# A minibinder against a Kiloniella solute-binding protein

The target was a family 3 solute-binding protein from Kiloniella, possibly just one domain of it. The site combined a helical surface with neighboring strands and loops, and the binder was a helical design of 91 residues.

Target sequence: MPGIFCIVWFCSAFARIVTAEERFSLSGNYVFAIGAEDYPPYEFIENGELTGFHIELIQAVAQKNNLIITFERYPFKRAQQMLRTGKIDAFTYYGWTAEREKDTRYLFGNILHIAKIVYVVPKSRENEIAFTGNLELLRDYRIVTQAGFSYGYEFDNADYLKKYAAPTLNGLKDLLLNGRGDLGIVYLSDFYSAYKDTDILDKFTIIDPPVLERPMYIGFSKKAEKDNISVFFAEKMLEFKATEAYEALYNKYFPTD

Starting binder: MSDFMRRSVKAFRKAVKKTRKRGGSRRKQKKELVKEFIKIRRELYDDLEDRDRDRDDDDDDDDDDDSDDEADREEEQEYEQFFLLFRQFLR

Folding the sequences together gives this model.
């Protein structure tokens, strides 16, 4: 009866575990987009090579499971269009929205990390602005954002706010220190990693509690989906996160967490 | 949040509860949690994938009523509690 069980299982349970022989014989080649900008410690160029926590994590999972991942850099909006049209298999460091979910599959196993989004303010102005959780109290302030970033539904749709997009995190920092913006909204890890070994971090107050905690995914294109890769990758990510190898990788990048 | 994500949140919470009843070290609980979550999620994903093929993505419940604000707040609280637990175990 093994042949009948295998046939039924294959036909009706395609989303289940692929056998070792099928994985080996289905040597997949997948294109993962990354943003055109560097985001240390997650996704950045070091010594001419793409690296970072997200990159090493994805590569460790892929290598252990005989997947070939090709990383390609694209501007954020272009990567979104390529997800929609199936020109790439996935886009990293990608947050969920209801609109994005129309073309992108988000699985909890494909969470790369859970980001904290915070306000930052020049330390000289920390008592000038009341951070109460009521977004409308910020309407008179110039809020510097990073171009193309999402900061959650409420902030993103608060069109009454004076939002000024900076092209880079350094641009955001400079606008605030030069008095051409009143506060910034940033991903906490990006801000810390950029400035922790500089005197710049001391010039800012990071507002607690965070605005939002937000999962950042490998977002898979629904249109490009093949070999059930989104589900397979999610399962292998969860399994890898339970290993000592993952703990070592995490501690390499976040030794004080 | 999509129906698949809502059900995945519930599946994760169930797996946490089941893992905690078994006890053991934090590391043992993490491995058991991953196993339980993958098991429940596979069954949930297979069921919902069949539904996704049968339904178009225009089948939405949000057309029904503007009084869903309370349900939306409760859903957001569950989602936030989920990510606190997720970060505790699976950072």
């Amino acid at each position: 009866m093994p042949g009948i069980f295998c046939i039924v299982w294959f036909c009706s349970a395609f989303a289940r575990i692929v056998t070792a022989e099928e994985r080996f014989s289905l040597s997949g080649n997948y294109v993962f987009a990354i943003g055109a900008e560097d985001y240390p410690p997650y996704e950045f160029i070091e010594n001419g090579e793409l690296t970072g926590f997200h990159i090493e994590l994805i590569q460790a999972v892929a290598q252990k499971n005989n997947l070939i991942i090709t990383f390609e850099r694209y501007p954020f909006k272009r990567a979104q269009q390529m997800l929609r049209t199936g020109k790439i298999d996935a886009f990293t460091y990608y947050g969920w929205t209801a609109e994005r979910e129309k073309d992108t599959r988000y699985l909890f196993g494909n969470i790369l990390h859970i980001a904290k989004i915070v306000y930052v303010v020049p330390k000289s102005r920390e008592n000038e602005i009341a951070f109460t959780g009521n977004l409308e109290l910020l309407r008179d302030y110039r809020i510097v954002t990073q171009a193309g970033f999402s900061y959650g539904y409420e902030f993103d749709n608060a069109d009454y706010l004076k939002k000024y997009a900076a092209p880079t995190l350094n641009g955001l920092k400079d606008l605030l220190l030069n008095g051409r913006g009143d506060l910034g909204i940033v991903y906490l890890s990006d801000f810390y990693s950029a400035y922790k070994d500089t005197d710049i971090l001391d010039k800012f107050t990071i507002i607690d509690p965070p605005v939002l905690e937000r999962p950042m995914y490998i977002g898979f294109s629904k249109k490009a989906e093949k070999d059930n890769i989104s589900v397979f990758f999610a399962e292998k990510m969860l399994e890898f996160k339970a290993t000592e190898a993952y703990e070592a990788l995490y501690n390499k990048y976040f030794p004080t967490d | 949040m999509s129906d698949f994500m809502r059900r995945s949140v519930k599946a994760f919470r169930k797996a946490v509860k089941k893992t905690r009843k078994r006890g053991g070290s934090r590391r043992k609980q993490k491995k058991e949690l991953v196993k339980e979550f993958i098991k429940i999620r596979r069954e949930l994903y297979d069921d919902l994938e069949d539904r996704d093929r049968d339904r178009d993505d225009d089948d939405d419940d949000d057309d029904d009523d503007d009084s869903d604000d309370e349900a939306d707040r409760e859903e957001e609280q569950e989602y936030e509690q989920f990510f606190l637990l997720f970060r505790q175990f699976l950072r």

Every structure and binding outcome here was computed, and none was measured. Each step applied several substitutions to the current lead, so explanations for individual residues are inferences.

## The charged edges of the site

Step 1 changed serine 8 to proline, valine 34 to glutamine and arginine 87 to glutamate. On the target, Ser8 had touched Phe108, Val34 had rested on Leu238 and Glu239, and Arg87 had paired with Glu213. Computationally, the variant bound far less favorably than the starting design. No reliable pose emerged. Proline may have disrupted the first helix, while glutamate risked repelling target Glu213.

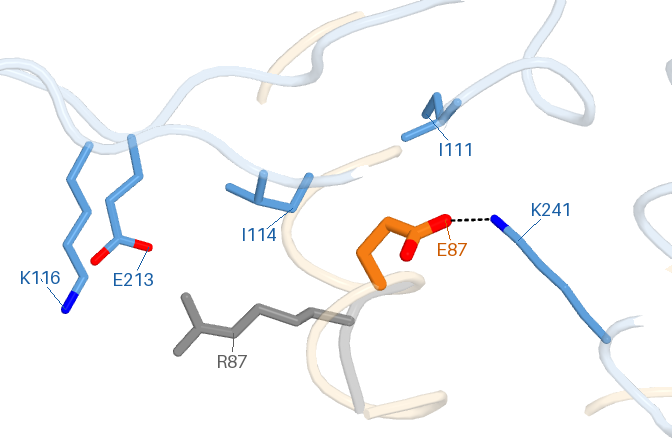
Arginine 87 to glutamate near Ile114, Lys116 and Glu213, with the old side chain gray, the new one orange and target residues blue. The close-ups each come from a single predicted structure, whose polar contacts are dashed; the text goes by what most predictions agree on, which may be fewer bonds.

Step 2 tried phenylalanine 4 to arginine, arginine 27 to asparagine and arginine 42 to lysine. The originals had contacted target Leu107, Glu244 and Glu235, respectively. The set was predicted to reduce affinity sharply. The complex could not be modelled confidently. Lysine preserved the charge at 42, making lost hydrophobic packing at 4 a plausible suspect.

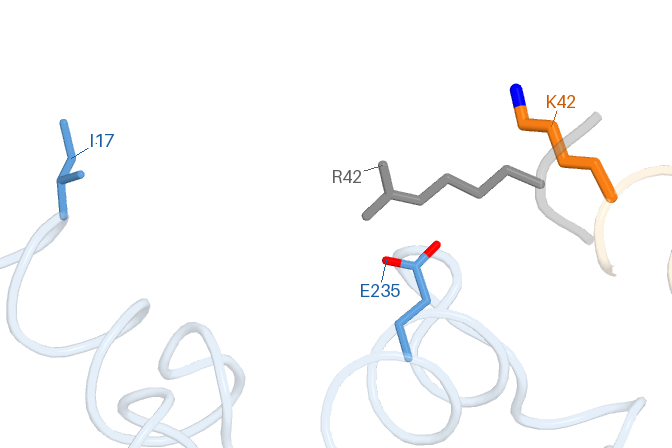
Arginine 42 to lysine, with target Ile17 and Glu235.

Step 3 combined arginine 27 to glutamine with arginine 87 to isoleucine, replacing the partners of target Glu244 and Glu213. Next to the current lead, the variant was predicted to bind worse. Its placement was uncertain. As in step 1, position 87 could no longer form its salt bridge, which may have mattered.

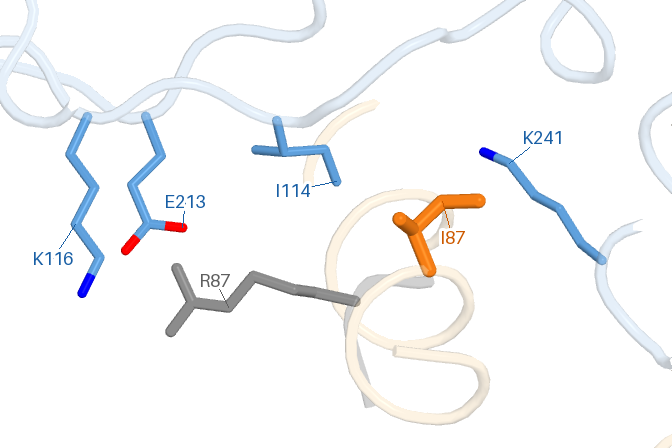
Arginine 87 to isoleucine beside target Ile114, Lys116 and Glu213.

Step 4 changed arginine 27 to phenylalanine and isoleucine 38 to arginine. Arg27 had touched target Glu244, and Ile38 had lain against Glu235, Leu238 and Glu239. Computationally, this binder bound more favorably, and it became the current lead. In a shifted pose, Phe27 packed on target Ala242 and Thr243, while Arg38 formed salt bridges with Glu235 and Glu239. A cation probably suited that acidic patch better than isoleucine, although binder Arg42 lost its own bridge to Glu235.

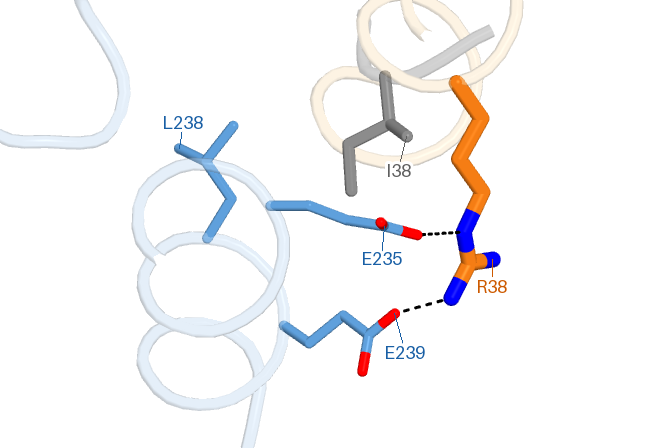
Isoleucine 38 to arginine among target Glu235, Leu238 and Glu239.

## Along the binder's second helix

Step 5 introduced lysine 30 to isoleucine, leucine 44 to tryptophan and leucine 48 to phenylalanine. Lys30 had bonded to the target's Lys241 backbone and Glu247, and both leucines had touched Val231. The modelled effect was a large drop in affinity. There was no dependable pose. Isoleucine could make neither of lysine's polar bonds, and the aromatic rings may have crowded the interface.

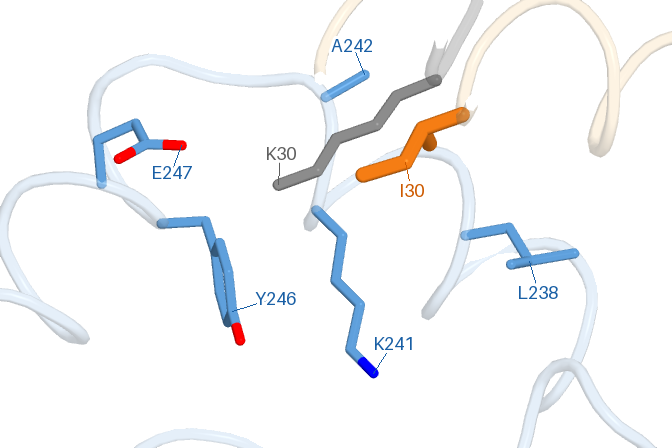
Lysine 30 to isoleucine near target Lys241, Ala242 and Glu247.

Step 6 tested serine 2 to alanine, leucine 48 to isoleucine and aspartate 64 to asparagine. Ser2 had hydrogen-bonded to target Glu101, Leu48 had touched Arg105, Glu225, Asn228 and Val231, and Asp64 had no stable partner. Predicted binding was about equal to that of the current lead, which was retained. Ala2 lost Glu101, and Ile48 kept only Arg105 and Glu225, suggesting that the missing contacts were dispensable or offset elsewhere.

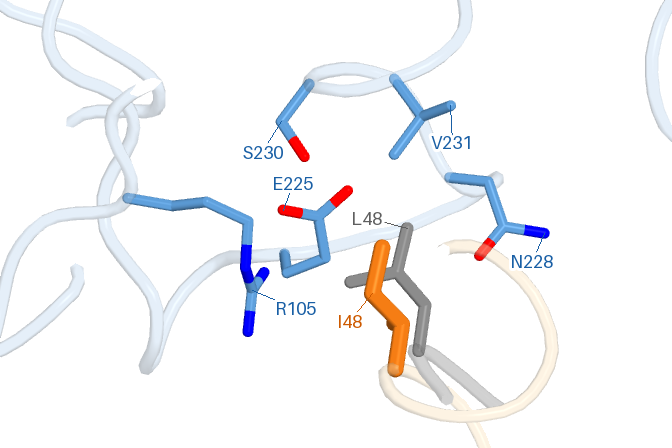
Leucine 48 to isoleucine with target Arg105, Glu225, Asn228 and Val231.

Step 7 changed arginine 26 to lysine, lysine 31 to arginine and phenylalanine 82 to isoleucine. The first two had only grazed target Glu247 and Ala242, respectively, while Phe82 had packed on Phe108. Computationally, the variant compared favorably with the current lead and replaced it. Lys26 formed a salt bridge with target Glu247, and Arg31 remained marginal. Ile82 left the interface, but binder Phe37 gained contact with Phe108, perhaps compensating.

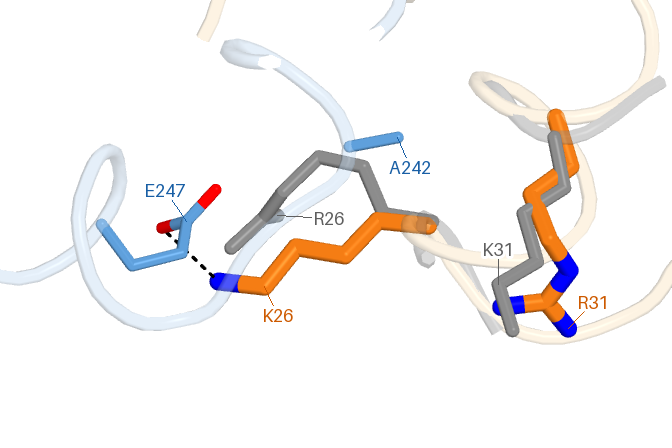
Arginine 26 to lysine and lysine 31 to arginine, with target Ala242 and Glu247.

Step 8 brought phenylalanine 27 to asparagine, phenylalanine 37 to isoleucine and leucine 44 to methionine. Phe27 had covered the target around Ala242, Phe37 had reached across Leu107, Phe108 and Leu238, and Leu44 had touched Val231. These substitutions were predicted to cut affinity greatly. No convincing complex formed, possibly because isoleucine could not fill the broad hydrophobic space occupied by Phe37.

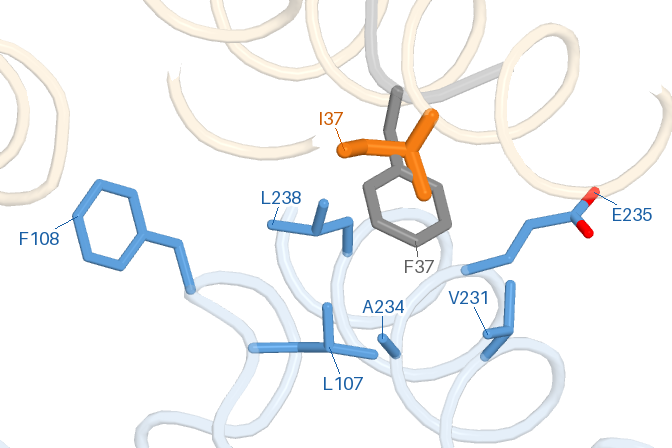
Phenylalanine 37 to isoleucine amid target Leu107, Phe108, Ala234 and Leu238.

## Around the target's Phe108 loop

Step 9 changed serine 8 to glycine, leucine 44 to isoleucine and phenylalanine 86 to tyrosine. Ser8 had hydrogen-bonded to the target's Phe108 backbone, Leu44 had touched Val231, and Phe86 had no steady contact. Against the current lead, modelled binding was much worse. Ile44 kept Val231, and Tyr86 gained Ile111, Ile114 and a hydrogen bond to Lys241. Gly8, however, lost its bond and may have loosened the helix.

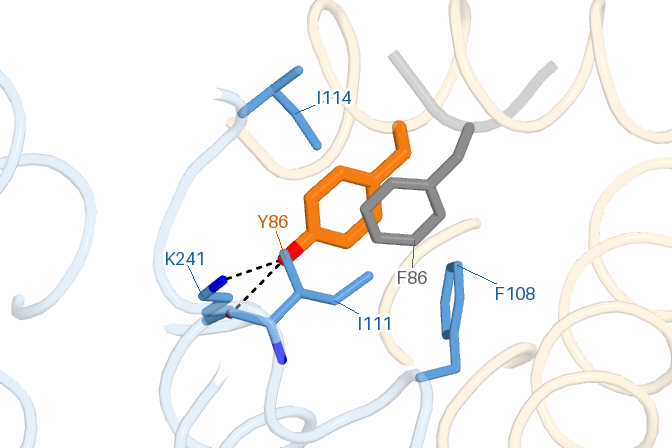
Phenylalanine 86 to tyrosine near target Ile111, Ile114 and Lys241.

Step 10 tried serine 8 to valine, phenylalanine 27 to leucine and arginine 41 to histidine. Ser8 had engaged target Leu107 and Phe108, Phe27 had lain around Ala242, and Arg41 had paired with Glu235. Computationally, the variant bound far less favorably. The pose moved, with His41 reaching target Leu107 and Phe108 and bonding to the Gly109 backbone. Val8 lost contact and Leu27 covered less surface, which may have outweighed those gains.

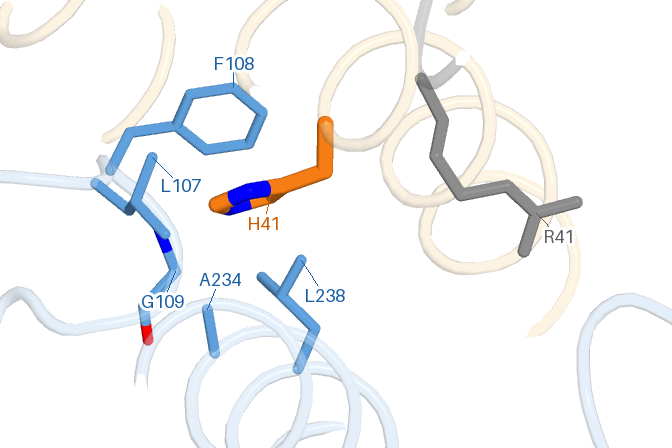
Arginine 41 to histidine beside target Leu107, Phe108 and Gly109.

Step 11 combined lysine 30 to glutamate, phenylalanine 83 to serine and leucine 90 to valine. On the target, Lys30 had paired with Glu247, Phe83 had packed on Pro215, and Leu90 had touched Ile111 and Ile114. The predicted result was a steep loss of affinity. The binder found no trustworthy placement. Charge reversal beside Glu247 and reduced hydrophobic bulk were both plausible causes.

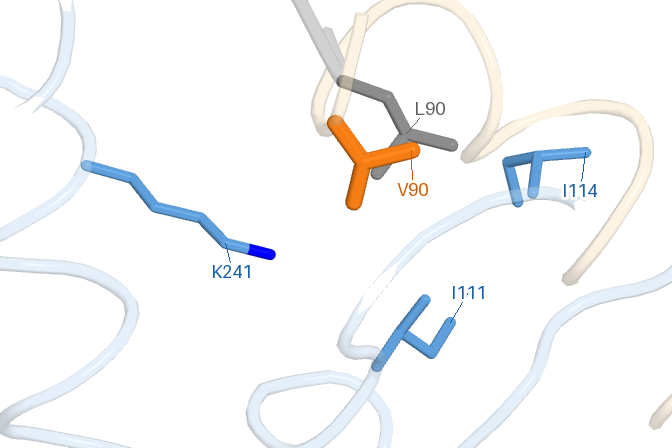
Leucine 90 to valine with target Ile111, Ile114 and Lys241.

Step 12 changed arginine 41 to threonine and tyrosine 45 to leucine. Arg41 had bridged to target Glu235, and Tyr45 had packed on Asn228 and Val231. Relative to the current lead, the pair was predicted to bind much worse. Thr41 merely brushed target Val231, while Leu45 touched Leu107 and Val231. The smaller side chains perhaps filled the site poorly.

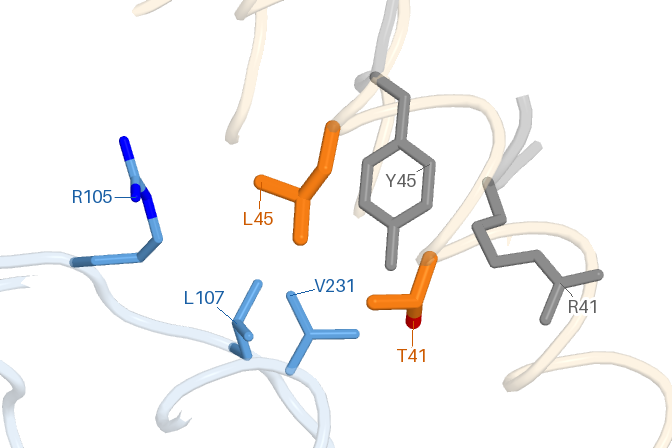
Tyrosine 45 to leucine and arginine 41 to threonine near target Arg105, Leu107 and Val231.

Step 13 introduced arginine 41 to glutamate, leucine 48 to glutamate and glutamate 78 to aspartate. Arg41 had paired with target Glu235, Leu48 had touched Glu225, Asn228 and Val231, and Glu78 had no steady partner. In the calculations, this variant bound more favorably and took over as the current lead. The pose shifted, and Glu41 hydrogen-bonded to the target's Phe108 and Gly109 backbone, while Glu48 only skimmed Arg105. A carboxylate suits exposed backbone NH groups, which may explain the gain. Histidine had also reached this loop in step 10, so contact alone was no guarantee.

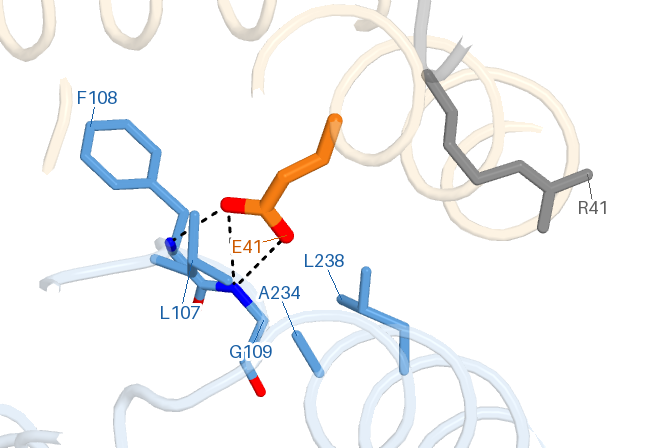
Arginine 41 to glutamate beside target Leu107, Phe108 and Gly109.

## The binder's third helix and its neighbors

Step 14 changed aspartate 68 to glutamate, aspartate 69 to glutamate and tyrosine 79 to arginine. Neither aspartate had held the target, and Tyr79 had barely reached Trp96. The set was computed to be strongly affinity-reducing. Arg79 packed on target Trp96 and Phe108 and bonded to Glu101 and Tyr217, while Glu69 reached Tyr153. Binder Ser2, Phe4 and Met5 all lost contacts, so arginine may have displaced the start of the chain.

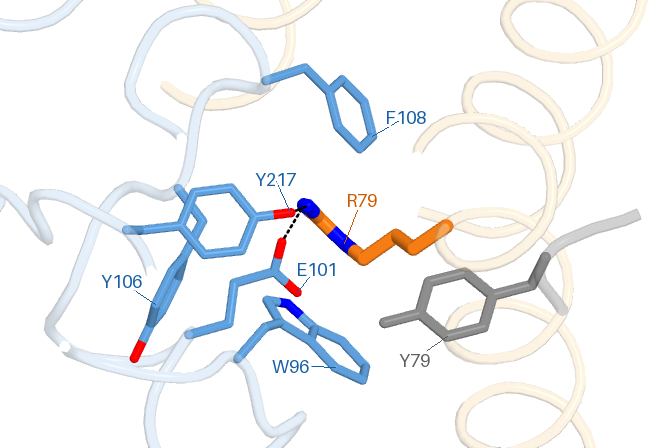
Tyrosine 79 to arginine among target Trp96, Glu101, Phe108 and Tyr217.

Step 15 tested leucine 44 to asparagine, aspartate 68 to glutamate and glutamate 75 to alanine, all at positions then lacking steady target contacts. Next to the current lead, predicted binding was far worse. The replacements made no stable contacts either, though binder Arg87 lost its hydrogen bond to the target's Ile114 backbone. The contacts did not explain so large a drop.

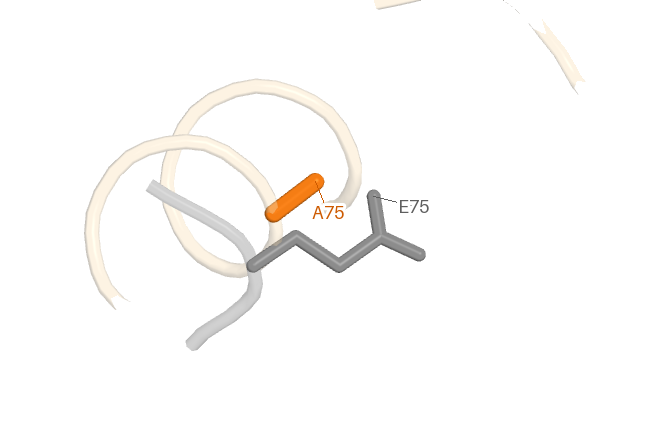
Glutamate 75 to alanine, with no target residue close enough to draw.

Step 16 changed valine 34 to threonine, isoleucine 82 to lysine and phenylalanine 83 to asparagine. Val34 had packed on target Leu238 and Ala242, Ile82 had no steady partner, and Phe83 had touched Phe108, Ile111 and Pro215. Computationally, the variant fared far worse than the current lead. Its pose was unresolved. As in steps 1 and 11, polar replacements at 34 or 83 probably suited these hydrophobic surfaces poorly.

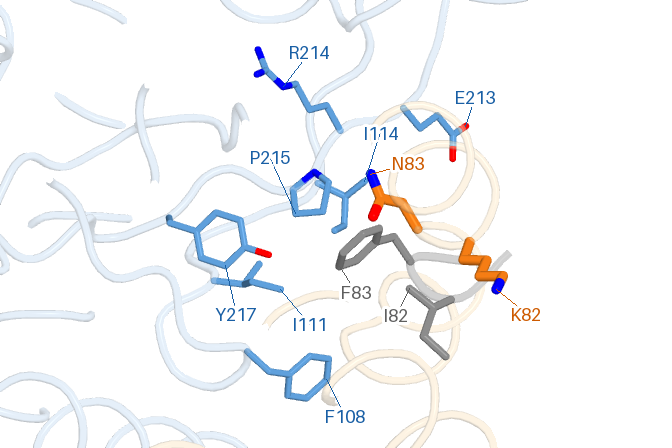
Phenylalanine 83 to asparagine and isoleucine 82 to lysine near target Phe108, Ile111 and Pro215.

## What this target wants from a binder

The best design came from step 13 and carried the substitutions of steps 4, 7 and 13. It had a confidently modelled interface and was predicted to bind far better than the start.

Final binder: MSDFMRRSVKAFRKAVKKTRKRGGSKFKQKRELVKEFRKIERELYDDEEDRDRDRDDDDDDDDDDDSDDEADREEEQDYEQIFLLFRQFLR

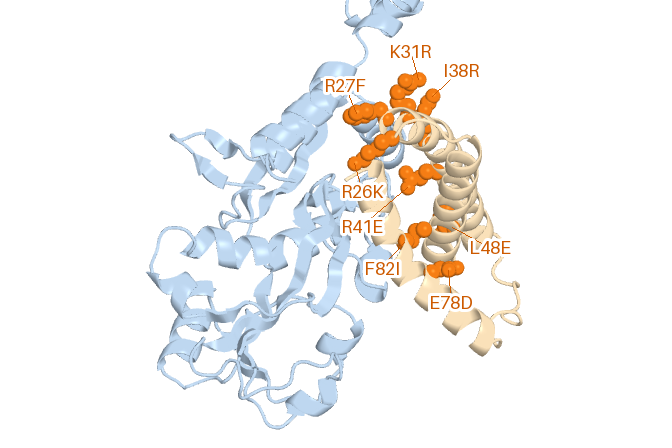
The final complex, with the target pale blue, the binder pale orange and side chains that differ from the start as orange spheres.

The predictions favored a hydrophobic center, with binder Met5, Phe12, Phe37, Phe83 and Phe86 around target Phe108, and Val34 against Leu238. At the edges they favored cations, with binder Lys30 and Arg91 facing target Glu247, Arg38 facing Glu239, Arg42 facing Glu235, and Arg87 facing Glu213. Binder Glu41 supplied a hydrogen-bond acceptor for the target's loop backbone, and Tyr45 bonded to Glu225 and Asn228.

The models argued against polar residues at binder positions 34 and 83, losing the positive charge at 30 or 87, and replacing Ser8, Phe37 or Leu44, although no substitution was tested alone. They favored keeping the existing packing intact, since several variants gained contacts and still had weaker predicted binding.